A binder for this site on a pilus assembly protein from Janibacter has to cover a largely helical, mostly nonpolar surface. Small alanine and glycine residues lie among leucines and methionines, with a few aromatic and polar groups between them, so both shape and polarity have to be matched.

Target sequence: MLILLLGTQAAMYYHARSVAIGAAADGARAQSLERAAGGDGASAAYSFITQAGGDDVLRGARVNASHSTTSATVTVSGTSMSLIPGWDPSVTQSATVPLERITQ

Starting binder, a 74-residue miniprotein: PEMLRRMLRFFQMMARYYANDPVMRGVVRTLAADLEENTRKQLREARRRGASRREIEELEAILRGAIELKAEVA

Here is the predicted structure of the unmutated complex.
Amino acid sequence: MLILLLGTQAAMYYHARSVAIGAAADGARAQSLERAAGGDGASAAYSFITQAGGDDVLRGARVNASHSTTSATVTVSGTSMSLIPGWDPSVTQSATVPLERITQ
Amino acid sequence: PEMLRRMLRFFQMMARYYANDPVMRGVVRTLAADLEENTRKQLREARRRGASRREIEELEAILRGAIELKAEVA
Repeated sequence: MLILLLGTQAAMYYHARSVAIGAAADGARAQSLERAAGGDGASAAYSFITQAGGDDVLRGARVNASHSTTSATVTVSGTSMSLIPGWDPSVTQSATVPLERITQ
Repeated sequence: PEMLRRMLRFFQMMARYYANDPVMRGVVRTLAADLEENTRKQLREARRRGASRREIEELEAILRGAIELKAEVA
């Protein structure tokens, strides 16, 4: 039982990180497009999280989309699911993608 | 049994997410096999102590789910 509990907890944390990474990457790509509106990156990242399971995989997700002169960056944060009462592991992942009009 | 059901549902979500990832499918298979073993153990103990019909049926459903998941990600 203990091994199953620990293995499951590790899987929940790993999966939350994987979803956050995927959401950040998808959001950064969406935000990097020449015709992207403000918020398109964040919307894409939130959609990714919702399709992956929403709060069942990454609780309280927050997305920040920003850019420099040459790139778009999306940061996704939240908490993983936890079987341990009082323990809420936090997850933060970022992705940076070059802007389309600069890189073609 | 509530914890075991939460584990099963989470592993099922992982199986869908990692459908095209052979390494993670193997991880899910190992988790499902561990869940199956633990659920069988709890089911035997529940039957031995004369647990309610509802608890037995819940454990049986979890066990079936774990077996099916293990086959799905084989």

All structures and binding effects described here are computed, and none is measured. Each design makes one substitution in the best design so far and is compared with it. A substitution is dropped unless it is said to be carried forward. Residues belong to the binder unless marked as the target's.

## Design 1: L35→Q

L35, in helix 2, grazes target L4. For the L35→Q variant, binding probably deteriorates sharply. Glutamine keeps the same faint contact, so the interface does not explain the loss. Leucine may help hold the binder's own helices together.

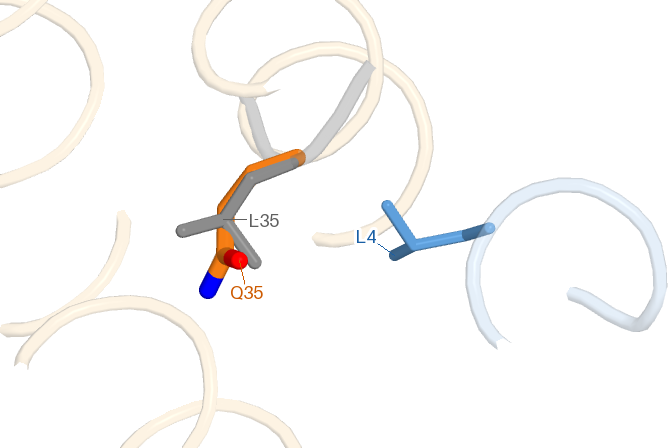
L35→Q beside target L4, with the old side chain gray, the new one orange and target residues blue. Throughout, dashed lines are the polar contacts of just the one model drawn; a bond that most other predictions lack is treated as absent in the text.

## Design 2: M24→D

M24, in helix 2, rests against target Y14. The predicted effect of M24→D is to reduce binding greatly. No reliable pose emerges, so new contacts cannot be assigned. A short, charged side chain is presumably a poor replacement for methionine against an aromatic ring.

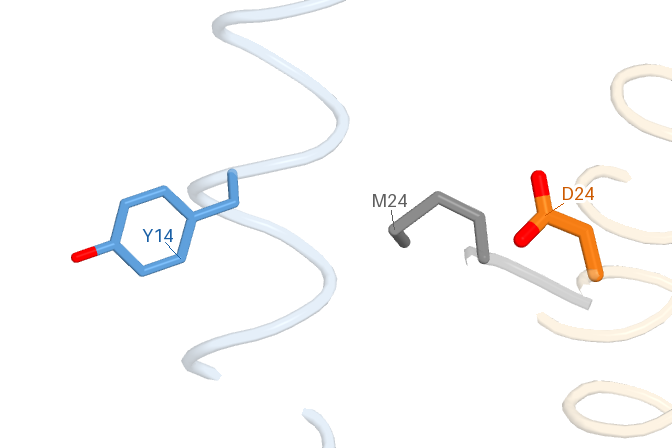
M24→D with target Y14.

## Design 3: L31→Q

L31, in helix 2, lies over target G7. With L31→Q in the binder, predicted affinity falls. Glutamine still covers G7, while F10 and F11 gain target A11, F10 loses target V57 and Y17 loses target F48. The surface left open by glycine probably favors a nonpolar partner.

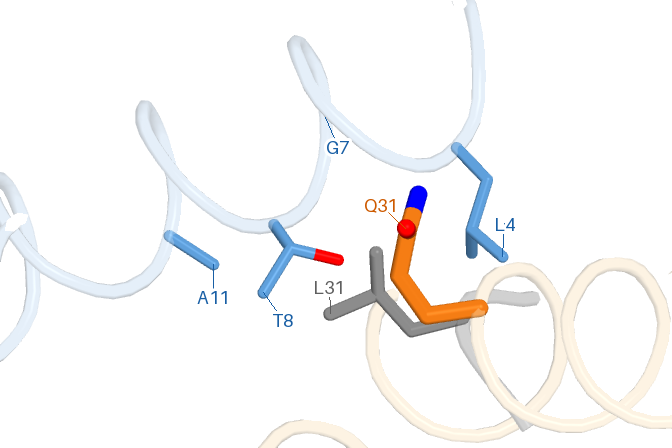
L31→Q with target L4, G7, T8 and A11.

## Design 4: M7→A

M7, in helix 1, contacts target L4, L5, T8 and L83. For M7→A, binding is expected to deteriorate greatly. Alanine only brushes T8, and contacts shift elsewhere. M3 and Q42 pick up target M1, and M3 also reaches L83, but this apparently cannot replace the lost nonpolar bulk.

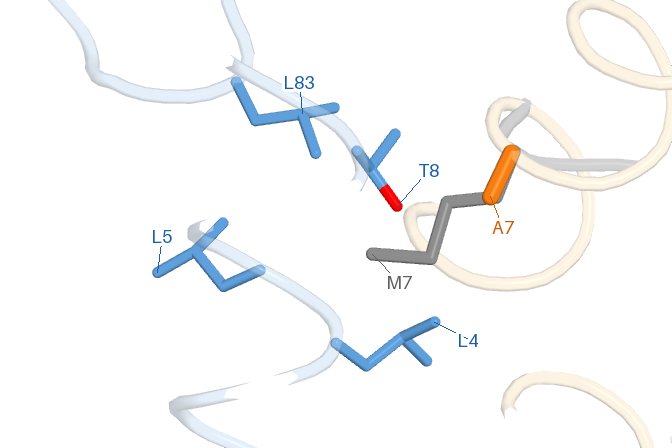
M7→A with target L4, L5, T8 and L83.

## Design 5: M24→V

This design returns to M24 and its contact with target Y14. The modelled effect of M24→V is a large reduction in binding. As with aspartate, the pose is uncertain. Nonpolar character alone seems insufficient, and methionine's length and flexibility may be what matter.

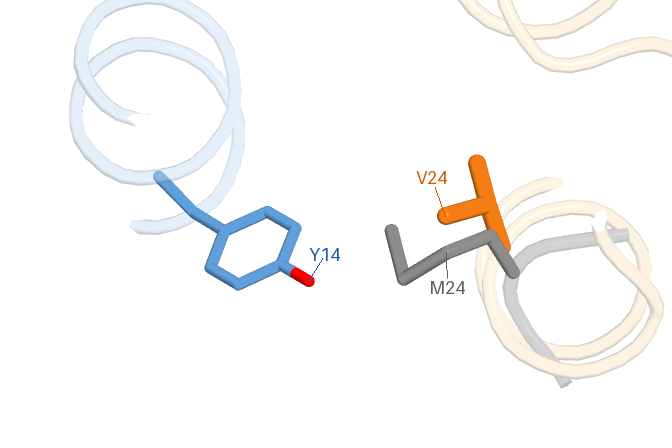
M24→V, laid onto the earlier design's pose, with target Y14.

## Design 6: Q42→L

Q42, in helix 2, makes marginal contact with target M1. When Q42→L is introduced, predicted affinity falls. Leucine packs against M1 and D34 gains a hydrogen bond to the backbone of target L4, while F10 loses target V57. These mostly added contacts do not explain the decline.

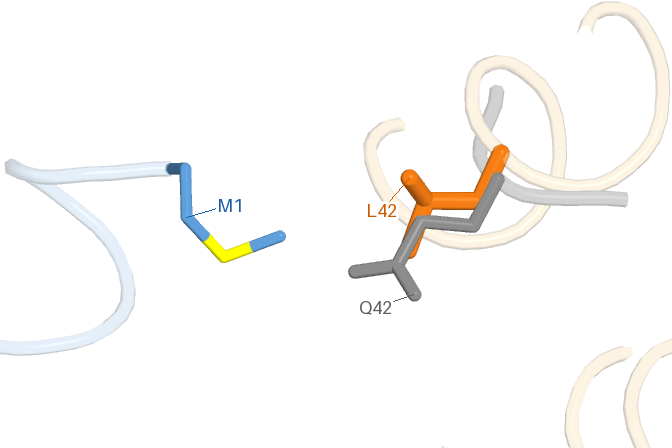
Q42→L with target M1.

## Design 7: R6→F

R6, in helix 1, skims the target loop at M81, S82 and L83. For R6→F, binding probably improves. Phenylalanine settles against target M12, M81 and L83, a greasy patch that likely suits an aromatic ring better than a charged group. R6→F is carried forward.

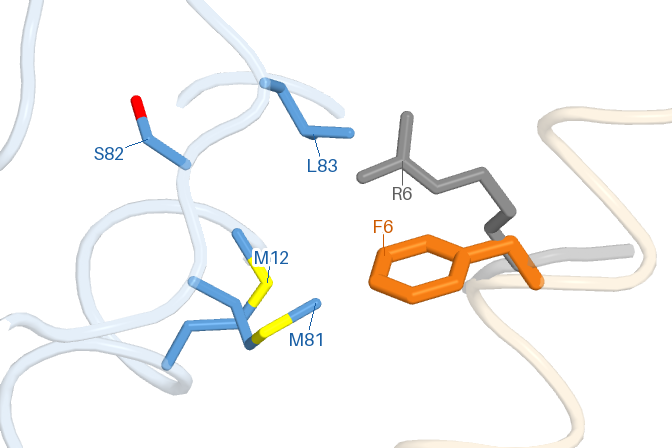
R6→F with target M12, M81, S82 and L83.

## Design 8: L35→D

In the best design so far, L35 packs against target L4. The computed effect of L35→D is to reduce binding severely. Aspartate hardly reaches L4, Y17 loses target A52, and N38 loses its hydrogen bond to the backbone of target M1. Together with glutamine, this suggests that position 35 tolerates polarity poorly.

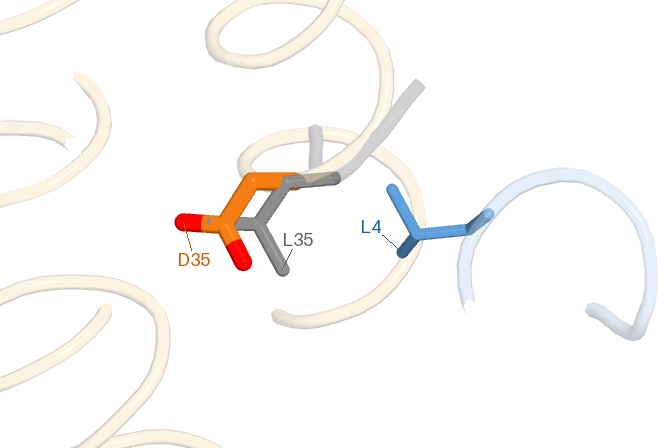
L35→D with target L4.

## Design 9: F10→Y

F10, in helix 1, contacts target M12 and H15. With F10→Y in place, predicted affinity rises. Tyrosine keeps both contacts, reaches target M81 and forms a hydrogen bond to the M12 backbone. The hydroxyl probably adds a polar anchor without sacrificing ring packing. F10→Y is carried forward alongside R6→F.

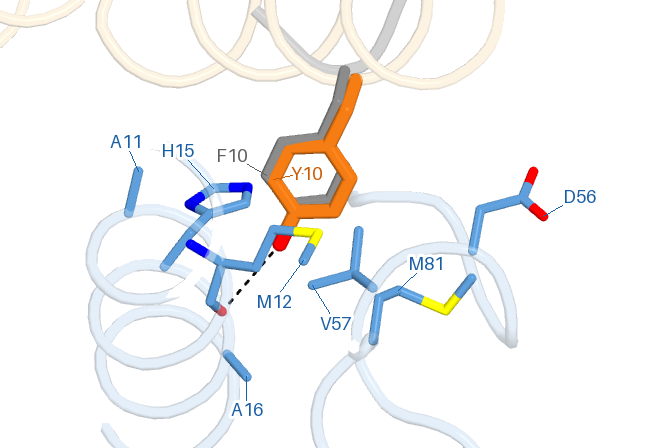
F10→Y with nearby target residues, including M12, H15 and M81.

## Design 10: F6→L

F6 spans target M12, M81 and L83. For F6→L, binding probably deteriorates. Leucine retains only M81; elsewhere, M7 gains target L5 and M13 loses target D56. The ring's breadth, as well as its nonpolar character, seems necessary to bridge this patch.

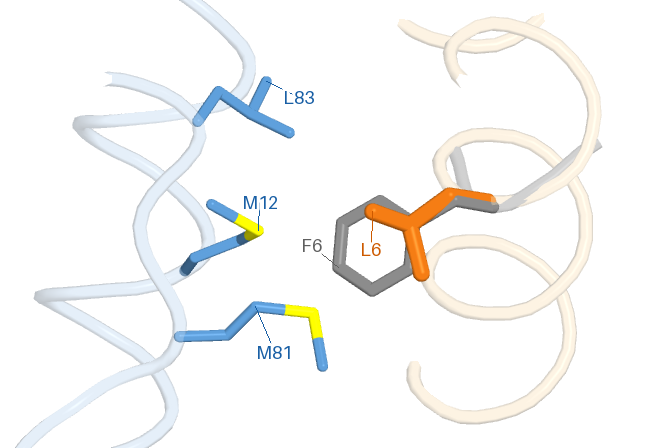
F6→L with target M12, M81 and L83.

## Design 11: F11→A

F11, in helix 1, sits against target T8. The expected effect of F11→A is to reduce binding. Alanine makes no lasting contact. M7 gains target L83, but M13 loses target D56 and Y17 loses target F48. Removing the ring probably leaves a gap beside T8.

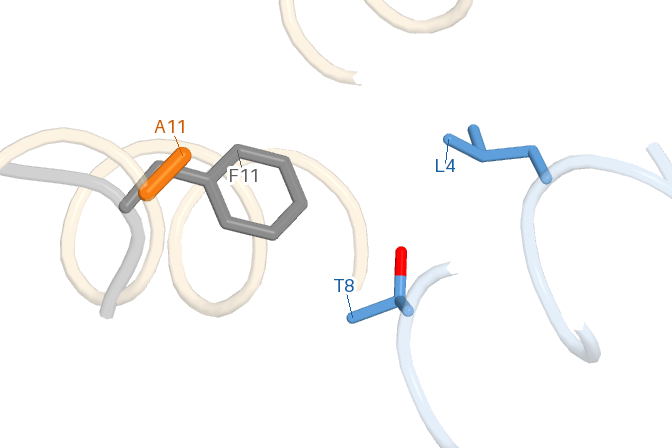
F11→A with target L4 and T8.

## Design 12: F11→M

The same F11 contact with target T8 is altered again. With F11→M, predicted affinity roughly holds. Methionine touches target L4 and T8 lightly, while M7 gains target L5 and M13 loses target D56. Set against alanine, this suggests that nonpolar bulk matters more here than aromaticity.

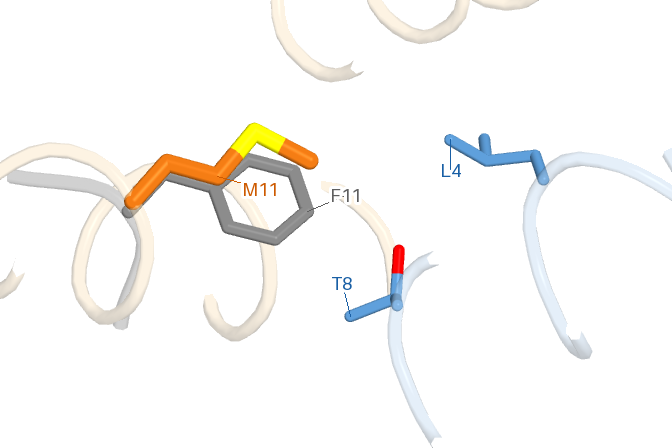
F11→M with target L4 and T8.

## Design 13: Y17→W

Y17, in helix 1, contacts target H15, V19, F48 and A52. For Y17→W, binding probably deteriorates. Tryptophan keeps all four partners, Y18 gains target Y14 and M13 loses target D56. The contacts offer no clear cause, though the larger ring may fit less comfortably.

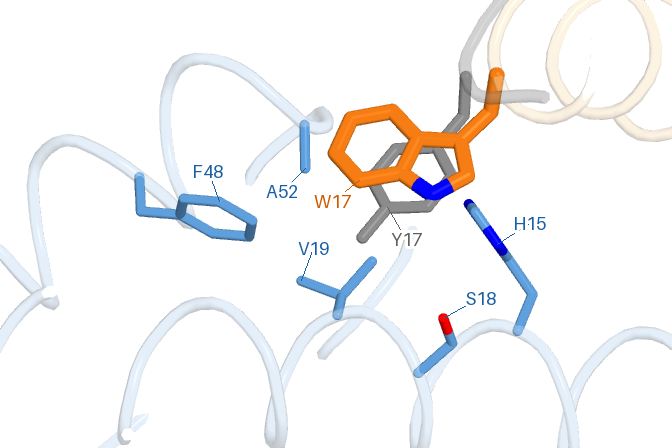
Y17→W with target H15, S18, V19, F48 and A52.

## Design 14: N38→D

N38, in helix 2, hydrogen-bonds to the backbone of target M1 and packs against target M1 and L4. In the prediction, N38→D does essentially nothing to binding. Aspartate preserves these interactions, probably because it has a similar shape and can also accept a hydrogen bond.

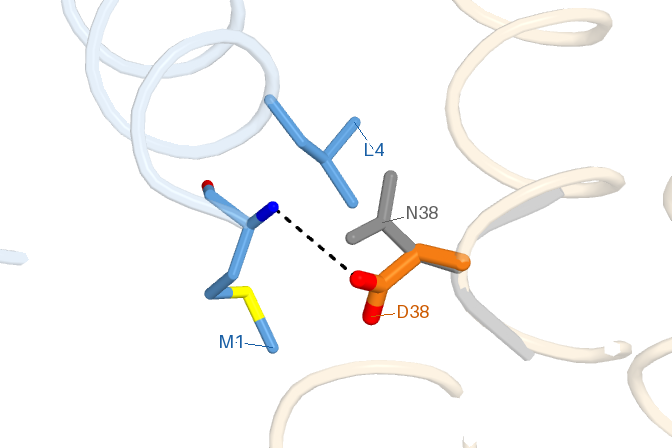
N38→D with target M1 and L4.

## Design 15: L4→Q

The binder's L4, in helix 1, lightly touches target M1 and L4. When L4→Q is introduced, predicted affinity stays about level. Glutamine grazes only M1, consistent with a peripheral position. M13 loses target D56, and N38 loses both its packing and its hydrogen bond with M1, without evident cost.

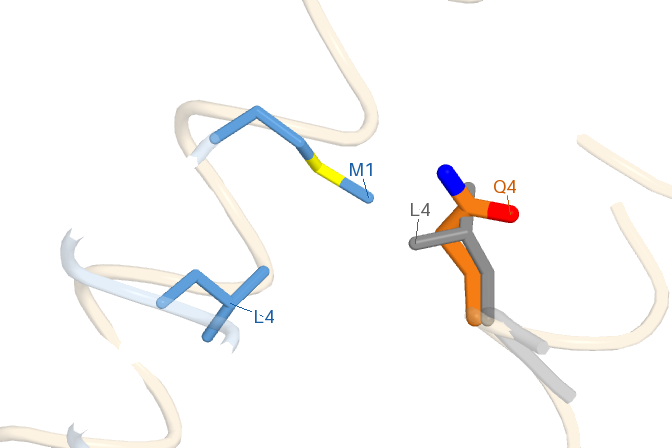
Binder L4→Q with target M1 and L4.

## Design 16: N38→L

In the best design so far, N38 still contacts target M1 and L4 and bonds to the M1 backbone. For N38→L, binding probably deteriorates sharply. Leucine keeps the packing but cannot form the hydrogen bond. Since aspartate is tolerated, a small polar group seems preferred. However, L4→Q loses the same bond harmlessly, so that bond may not be the whole explanation.

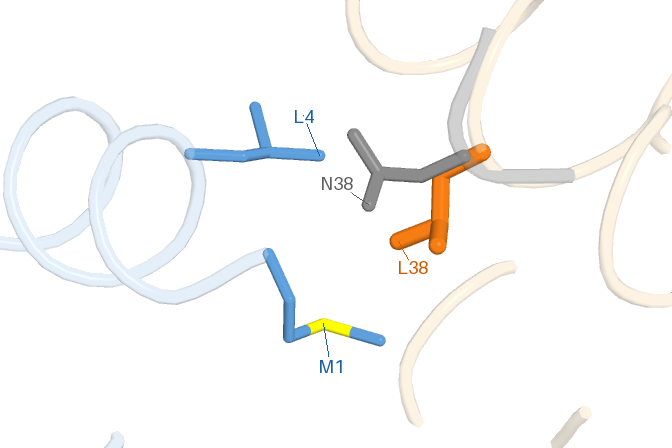
N38→L with target M1 and L4.

## Design 17: Y17→P

Y17 lies among target H15, V19, F48 and A52. The predicted effect of Y17→P is a large reduction in binding. Proline keeps only a faint contact with H15. It removes the aromatic surface and, lacking a backbone NH, may also distort helix 1.

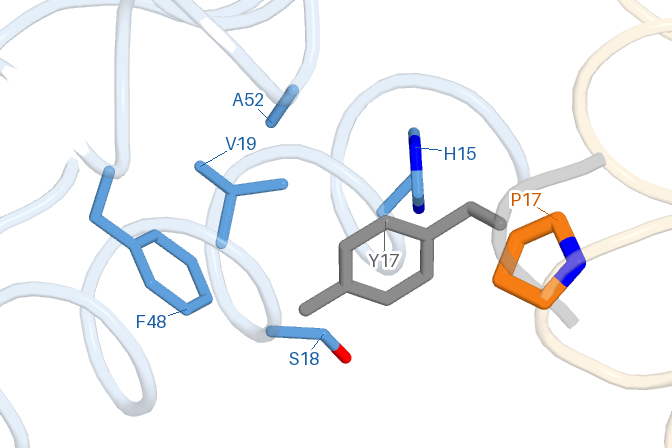
Y17→P with target H15, S18, V19, F48 and A52.

## Final design

The best design overall is R6→F + F10→Y, from design 9. It is predicted to bind better than the starting binder, and its interface is modelled with confidence.

Final sequence: PEMLRFMLRYFQMMARYYANDPVMRGVVRTLAADLEENTRKQLREARRRGASRREIEELEAILRGAIELKAEVA

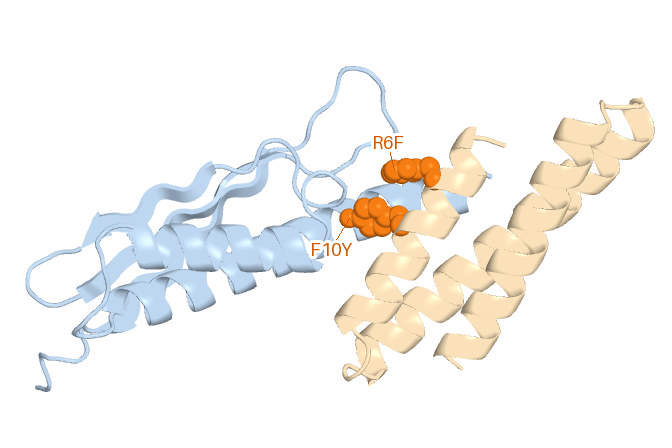
The final complex, with the target pale blue, the binder pale orange and the side chains of R6→F + F10→Y as orange spheres.

## What the target favors

The predictions favor a broad nonpolar face on helix 1. Position 6 does best with an aromatic ring across target M12, M81 and L83, and position 10 with a tyrosine that also bonds to the M12 backbone. Position 7 favors methionine over alanine against target L4 and T8, while position 11 accepts phenylalanine or methionine. Tyrosine is preferred at position 17, among target H15, V19, F48 and A52. M3, M13, M14 and Y18 also contact the target, with Y18 hydrogen-bonding to target H15 and S18, but these positions are untested.

On helix 2, the predictions favor methionine at position 24 against target Y14, leucines at 31 and 35 over target G7 and L4, and asparagine or aspartate at 38 beside the target M1 backbone. They argue against alanine at 7 or 11, shorter side chains at 24, polar groups at 31 or 35, and tryptophan or proline at 17. Leucine is disfavored at 6, 38 and 42, so a nonpolar side chain appears to help only where its shape and surroundings suit it.